Designing a minibinder against a Solanum reverse transcriptase zinc-binding domain-containing protein

The target was a reverse transcriptase zinc-binding domain-containing protein from Solanum.

Target sequence: MKRGIQLSPRCFLCGEEAETVNHLFLHCRITNILWSIFINSKGLLWVMPRNIVQALKIWSSFAYISGHKERWKIIPTCIWWSVWKERNLRCFQNKSNSIQKMKMNCLVLFHFWCKQEYMEDLESVMNALDTL

Starting binder: MSEKTELAIKALGPFGMMAIFMGLMKNPKNPKKGLKEASDFADRLFERLKKKIKKEDYEELEEVYEQVKQLIRDLLKEV

In silico complex, binder last:
């Protein structure tokens, strides 16, 4: 018996498909609204890849070309954390945010981290936290 | 809520996700290794953030930590 995201219940965000990791983070209609904020603002011709690893590889190649690779990496991080938080809110607390609230929270988080010194590796993050 | 507490709570989730992102990208042939590295990072991050906040705020930070750890556990089942 399997537990977690891969389980058979319909996706807690869209209610339309089975909840899998790839659906929740890439293909879910609600999640794609969040991705589109950033994809459209960058003018990208984007077709969502089949799985997360492929998505990250393609996204990273755009980051290299764009010349702002530090801020580019923040985008999937903000989207995925926002999605995971909302999924857990709905699943375990039987509460939900509107899509407009989700979009606003995601953008607030993105702008908050854009103001911080971007850290390319995890040890730099740890070192920065020690100075706080 | 203090500025340090707000920063700690806001940092843990996103940097936990960053660790997952980086772990999978660095270990494309061995995603389990990448996820274990992300789990170790989340543990270290959580412990360091606890040192920045008052004990009365630990429960709030712990809730975010558990959400990150649960996602890592779920991802480990799929790879």
């Amino acid at each position: 018996m399997k537990r977690g995201i891969q389980l058979s219940p319909r996706c807690f965000l869209c209610g339309e498909e089975a909840e899998t990791v790839n659906h929740l983070f890439l293909h879910c209609r609600i999640t794609n609204i969040l991705w589109s904020i950033f994809i459209n603002s960058k003018g990208l011709l984007w077709v969502m890849p089949r799985n997360i690893v492929q998505a990250l590889k393609i996204w990273s190649s755009f980051a290299y070309i764009s010349g702002h690779k530090e801020r580019w990496k923040i985008i999937p991080t903000c989207i995925w954390w926002s999605v995971w938080k909302e999924r857990n809110l709905r699943c375990f607390q039987n509460k939900s945010n509107s899509i407009q609230k989700m979009k606003m929270n995601c953008l607030v988080l993105f702008h908050f981290w854009c103001k911080q010194e971007y850290m390319e590796d995890l040890e730099s993050v740890m070192n920065a936290l020690d100075t706080l | 809520m203090s500025e340090k507490t707000e920063l700690a709570i806001k940092a843990l989730g996103p940097f936990g996700m960053m660790a997952i992102f980086m772990g999978l990208m660095k270990n494309p042939k061995n995603p389990k290794k990448g996820l274990k590295e992300a789990s170790d990072f989340a543990d270290r991050l959580f412990e360091r953030l606890k040192k920045k906040i008052k004990k009365e705020d630990y429960e709030e930070l712990e809730e975010v930590y558990e959400q990150v750890k649960q996602l890592i556990r779920d991802l480990l089942k799929e790879v």

All structures and outcomes here were computed predictions, and none was measured in an assay.

The first variant changed binder proline 14 to tryptophan, methionine 25 to phenylalanine and leucine 71 to valine, and was a poorer predicted binder than the starting design, which remained the current lead. Trp14 reached additional target residues, Thr77 and Cys78, position 25 moved from the target's Leu56 and Lys57 to Ser60 and Lys73, and the shorter Val71 lost target Trp84. The binder also shifted, and no single replacement could be blamed.

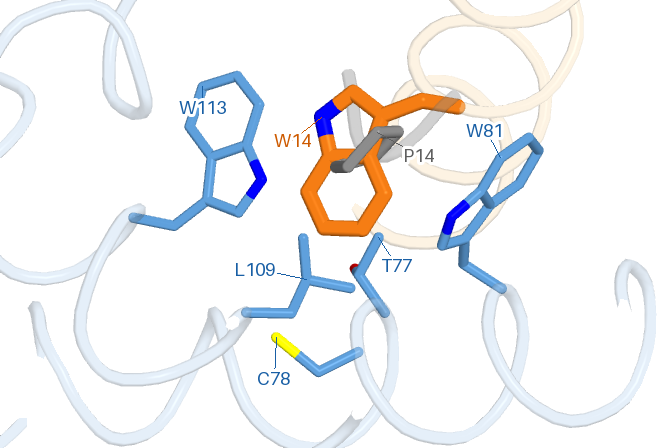
Proline 14 to tryptophan near target Thr77, Cys78, Trp81 and Trp113, with the old side chain gray, the new orange and the target's residues blue. Only one of the repeated predictions is pictured each time, with dashes for its possible hydrogen bonds; a bond that most other predictions lack is treated as absent in the text.

Changing binder arginine 48 to lysine was predicted to be neutral. Lysine gave up a hydrogen bond to the backbone of target Met126, but added contact with Leu129 and preserved the salt bridge to Asp130, suggesting that either positive side chain could serve.

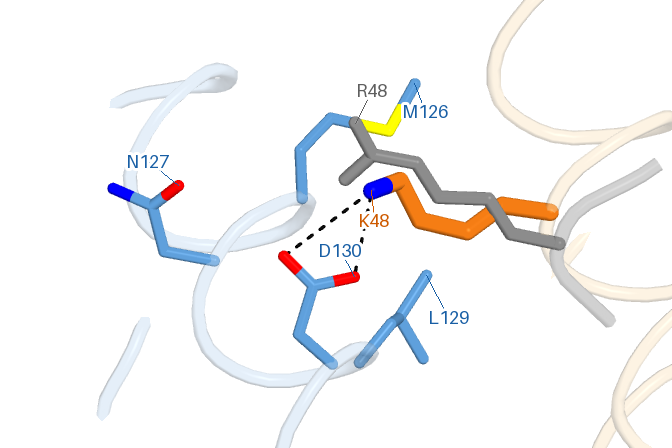
Arginine 48 to lysine beside target Met126, Leu129 and Asp130.

The replacement of binder glutamate 78 to methionine was predicted to be beneficial, and this variant became the current lead. Glutamate had rested against target Val21, whereas methionine met Ile5 and Gln6. The binder moved as well, bringing its Leu7 against target Tyr118, so the gain may have reflected the new placement as much as the nonpolar side chain.

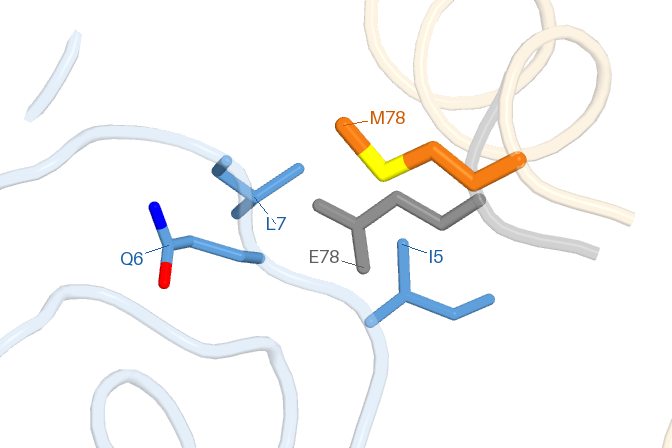
Glutamate 78 to methionine near target Ile5 and Gln6, with the old binder laid onto the new pose.

Together, lysine 10 to tryptophan, phenylalanine 41 to leucine and methionine 78 to histidine gave a poorer predicted binder. Trp10 touched the same target residues as lysine, Leu109 and Phe112, while Leu41 lost target Leu122 and His78 lay against target Val21. The binder shifted, and the individual effects could not be separated.

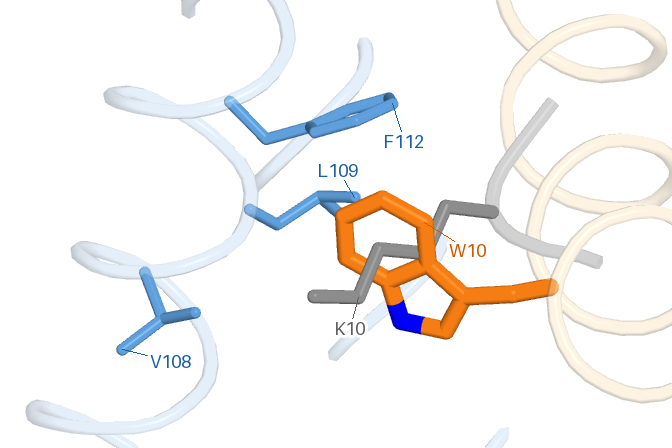
Lysine 10 to tryptophan beside target Val108, Leu109 and Phe112.

Binder leucine 7 to aspartate was predicted to be tolerated, leaving the current lead in place. Leucine had covered the target's Phe112, Tyr118, Met119, Val125 and Leu129, of which aspartate retained only Phe112. New packing elsewhere, including binder Ala11 against target Leu129, may have compensated.

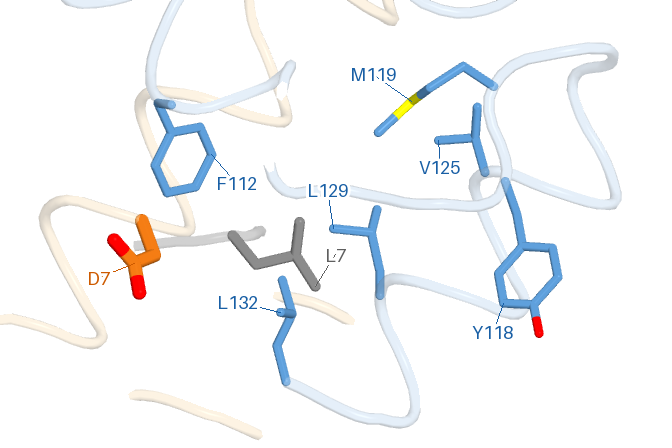
Leucine 7 to aspartate among target Phe112, Tyr118, Met119, Val125 and Leu129.

Changing binder glutamine 67 to glutamate was predicted to be strongly deleterious. Contact with target Trp81 and a backbone hydrogen bond to Trp84 survived, but the hydrogen bond to Asn88 disappeared. Glutamate has nearly the shape of glutamine, yet its charged side chain cannot donate a hydrogen bond, so this site probably favored a neutral amide.

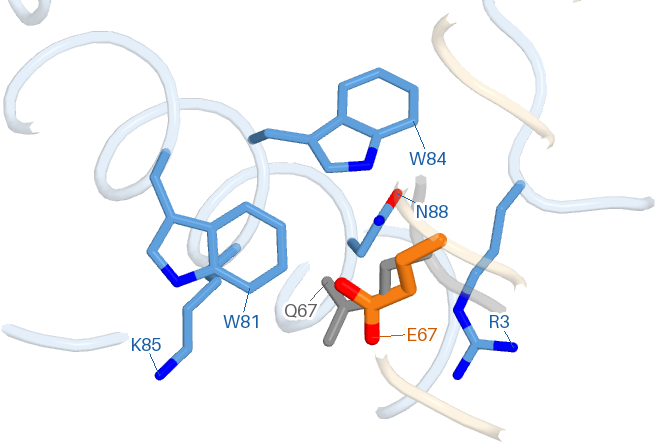
Glutamine 67 to glutamate near target Trp81, Trp84 and Asn88.

The prediction for binder methionine 18 to asparagine was neutral. The shorter, polar residue stayed against target Thr77 and lost Leu56, a contact that apparently contributed little in this arrangement.

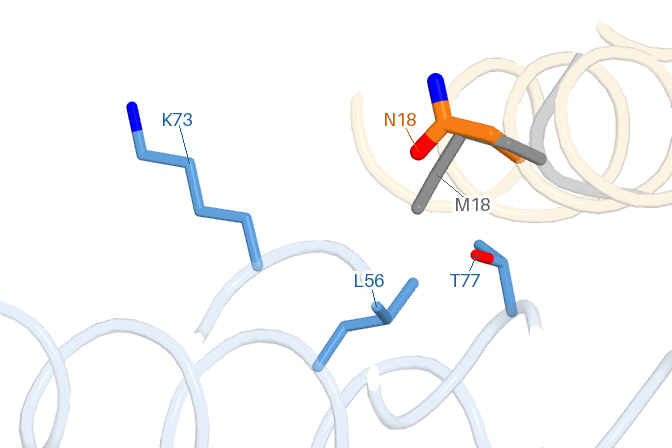
Methionine 18 to asparagine with target Leu56, Lys73 and Thr77.

Phenylalanine 21 to valine produced a better predicted binder, which became the current lead with Met78 retained. The ring had touched the target's Phe25, Ile52 and Trp80, while valine sat against Pro76, Thr77 and Trp80. The binder resettled, adding contacts from its Pro14 to target Leu109 and its Met17 to target Thr77. A smaller hydrophobic residue may have let the binder's first helix fit more snugly.

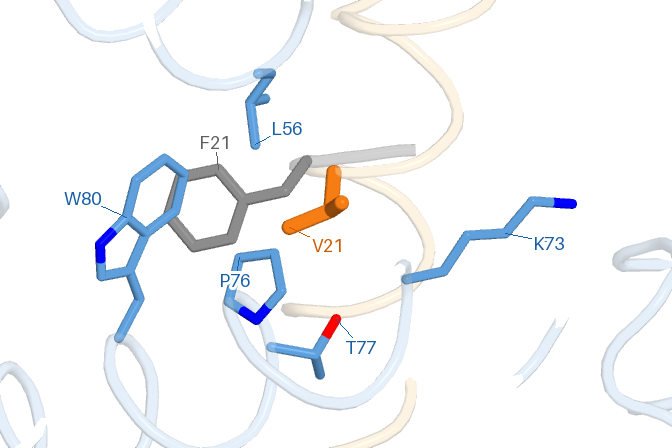
Phenylalanine 21 to valine near target Pro76, Thr77 and Trp80, with the old binder laid onto the new pose.

Combining binder leucine 24 to phenylalanine, arginine 44 to threonine and leucine 49 to valine was predicted to be damaging. Phe24 extended from target Leu56 onto Ile52 and Val53, and Val49 met target Leu129. Thr44 kept target Met126 but lacked arginine's salt bridge to Glu123, a plausible cost that was never tested alone.

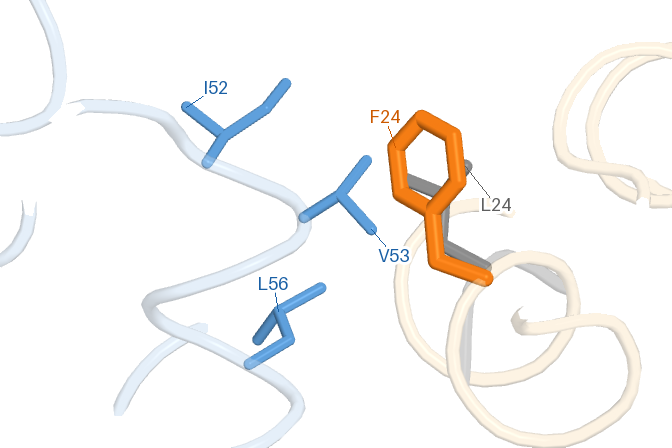
Leucine 24 to phenylalanine beside target Ile52, Val53 and Leu56.

Binder arginine 48 to lysine, now made on the current lead, was again predicted to be neutral. As before, the salt bridge to target Asp130 persisted, and contact with Leu129 took the place of the hydrogen bond to the Met126 backbone.

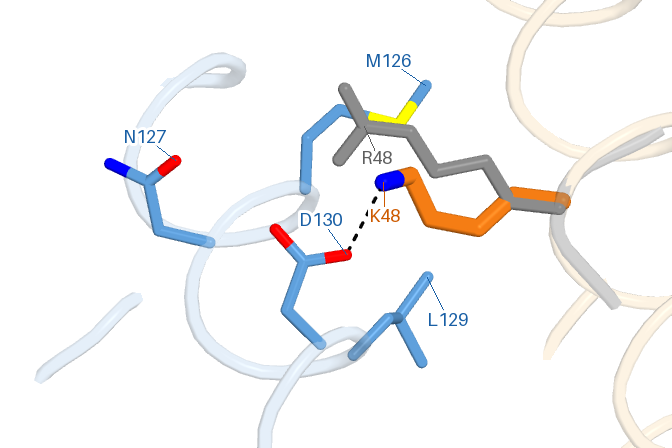
Arginine 48 to lysine with target Met126, Leu129 and Asp130.

A variant carrying valine 21 to glycine, lysine 52 to glutamate and glutamate 63 to aspartate was a far poorer predicted binder. Glycine, having no side chain, lost the packing against target Pro76, Thr77 and Trp80. Binder Lys52 had hydrogen bonded to the backbone of target Leu129 and Asp130, whereas Glu52 put a negative charge near that aspartate. Either change could have hurt, and a new salt bridge from binder Asp63 to target Arg3 did not rescue the shifted complex.

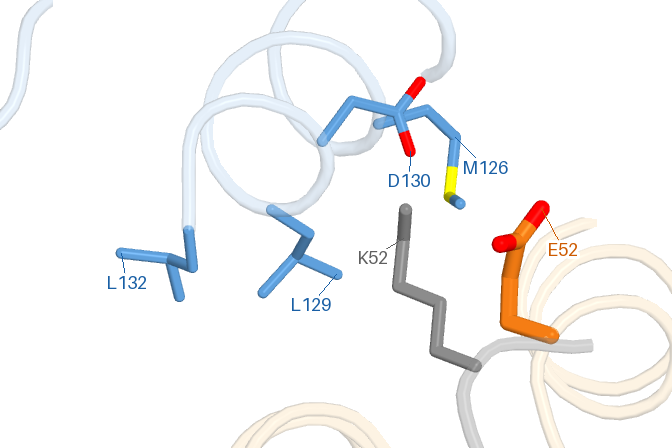
Lysine 52 to glutamate near target Leu129, Asp130 and Leu132.

On its own, binder proline 14 to glutamine was predicted to be deleterious. Glutamine stayed against target Trp81 and Trp113 and even hydrogen bonded to the latter, but lost Leu109. Binder Lys52 also lost its hold on target Asp130 and Leu132. Proline's compact, nonpolar ring probably suited its hydrophobic surroundings better than a flexible amide.

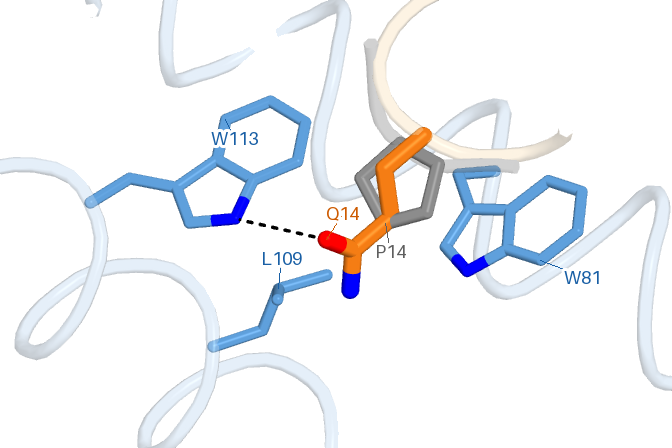
Proline 14 to glutamine among target Trp81, Leu109 and Trp113.

Binder methionine 17 to glutamine was predicted to be severely damaging. Methionine had nestled among the target's Thr77, Trp80 and Trp81, and with glutamine the binder could not be placed reliably. Since the two residues are similar in length, the likely problem was a polar amide facing the aromatic rings.

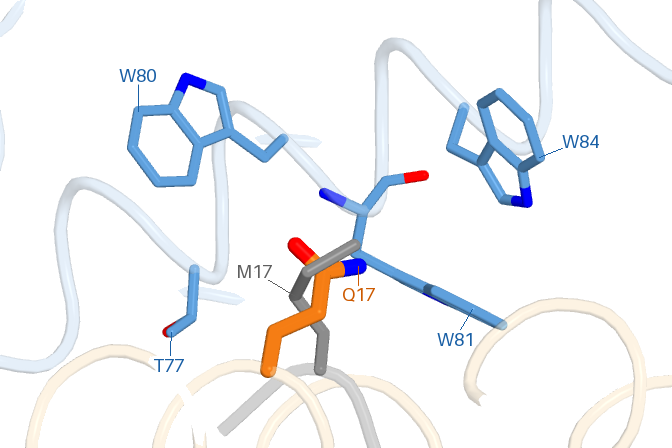
Methionine 17 to glutamine with target Thr77, Trp80, Trp81 and Trp84.

The combination of binder threonine 5 to serine, glycine 23 to asparagine and methionine 78 to glutamate was predicted to be advantageous and became the current lead. Position 5 had no lasting target contact in either form, Asn23 only grazed target Leu122, and Glu78 lay against target Val21, as Met78 by then also did. These contacts did not explain the gain. The earlier replacement at position 78 was thus undone, suggesting that its benefit had depended on context.

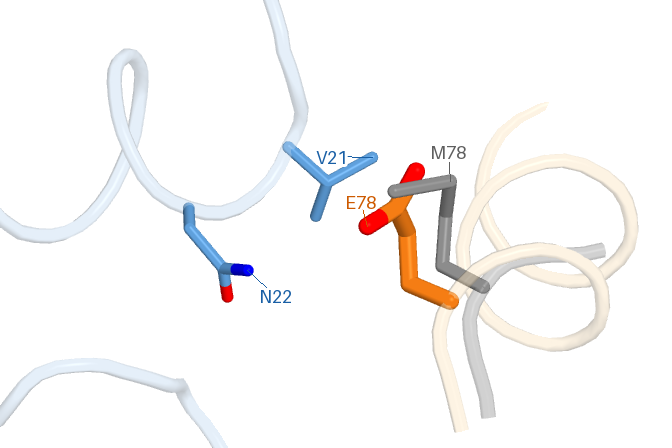
Methionine 78 to glutamate beside target Val21 and Asn22.

Proline 14 to tryptophan, proline 31 to alanine and leucine 49 to glutamine together made a poorer predicted binder. Trp14 spread onto target Thr77, Cys78 and Met119, Ala31 kept target Val53, and Gln49 only brushed target Leu129. Meanwhile binder Met18 lost target Lys73 and Trp113. The bulky tryptophan may have displaced its neighbors, although its effect was not isolated.

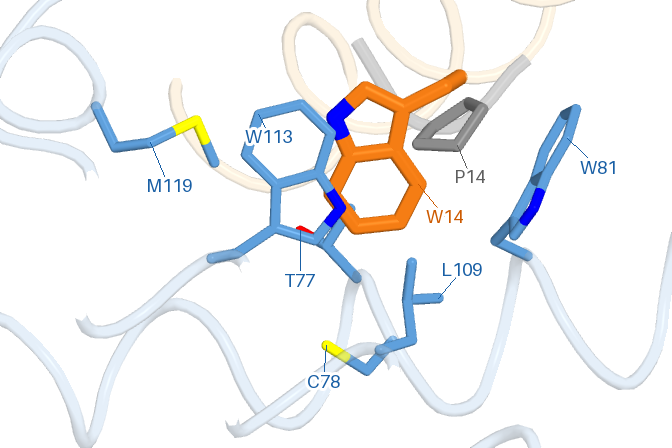
Proline 14 to tryptophan among target Thr77, Cys78, Trp81, Trp113 and Met119.

Changing binder leucine 49 to isoleucine was predicted to be neutral and was not carried forward. Both isomers rested on target Leu129, which seemed to accept either hydrophobic shape.

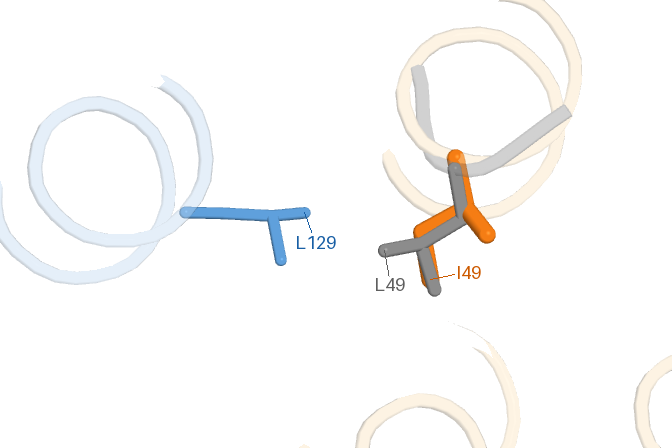
Leucine 49 to isoleucine beside target Leu129.

Binder methionine 22 to threonine was predicted to be tolerated, without displacing the current lead. Methionine had lain along the target's Lys73, Asp121 and Leu122. Threonine kept Leu122 and hydrogen bonded to Lys73, perhaps offsetting the lost packing.

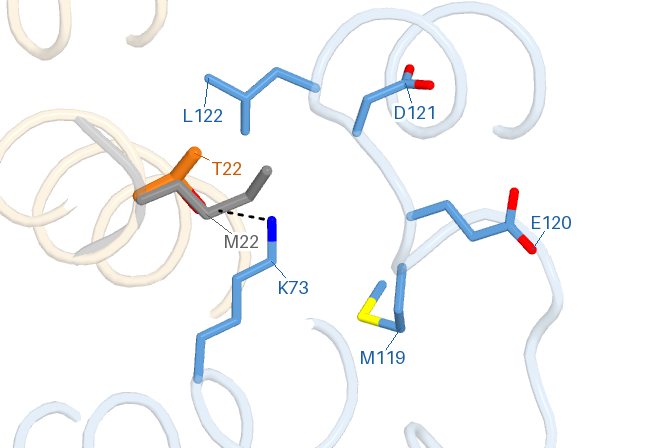
Methionine 22 to threonine near target Lys73, Asp121 and Leu122.

Introducing binder arginine 48 to tyrosine, leucine 71 to lysine and leucine 75 to lysine was predicted to be strongly deleterious, and no dependable model of the complex emerged. In the current lead, Arg48 paired with target Asp130, Leu71 lay against target Phe25 and Trp84, and Leu75 met target Val21. Removing a salt bridge and putting charges against a nonpolar surface could each have contributed.

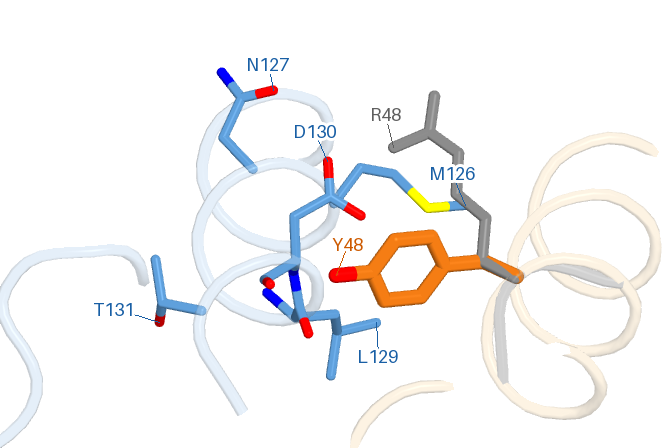
Arginine 48 to tyrosine near target Met126 and Asp130, with the variant laid onto the earlier design's pose.

For binder methionine 25 to serine the prediction was neutral, and the current lead was kept. Serine only skimmed target Leu56 and Lys73, where methionine had made fuller contact, so a long side chain appeared dispensable there.

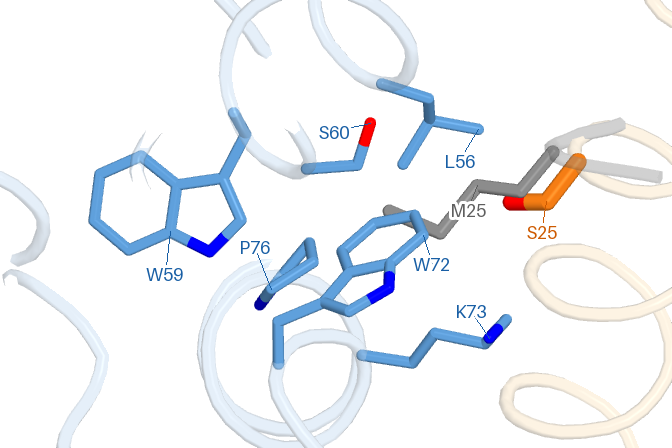
Methionine 25 to serine near target Leu56, Ser60 and Lys73.

The best design overall was a far better predicted binder than the start. It differed by threonine 5 to serine, phenylalanine 21 to valine and glycine 23 to asparagine, with position 78 restored to glutamate.

Final binder: MSEKSELAIKALGPFGMMAIVMNLMKNPKNPKKGLKEASDFADRLFERLKKKIKKEDYEELEEVYEQVKQLIRDLLKEV

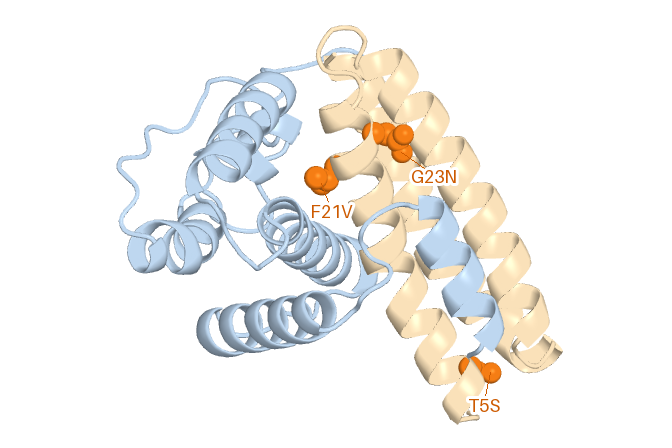
The final complex, with the target pale blue, the binder pale orange and side chains that differ from the start as orange spheres.

The predictions favored a binder whose first helix laid well-fitted nonpolar side chains against the target's Trp80, Trp81 and Trp113. Single replacements supported proline over glutamine at binder position 14, methionine over glutamine at 17 and valine over phenylalanine at 21. On the third helix they favored a neutral amide at 67, able to hydrogen bond to target Asn88. Binder positions 7, 18, 22 and 25 each accepted a smaller polar residue when tested, while 48 accepted arginine or lysine and 49 leucine or isoleucine.

Less certainly, because the evidence came from combined replacements, the predictions favored positive residues at binder positions 44, 48 and 52, facing target Glu123 and Asp130, and leucines at 71 and 75 against target Phe25, Trp84 and Val21. On the same footing, they argued against tryptophan at binder position 14 and glycine at 21. The replacements they most clearly warned against were a polar amide at binder position 17 and a negative charge at 67.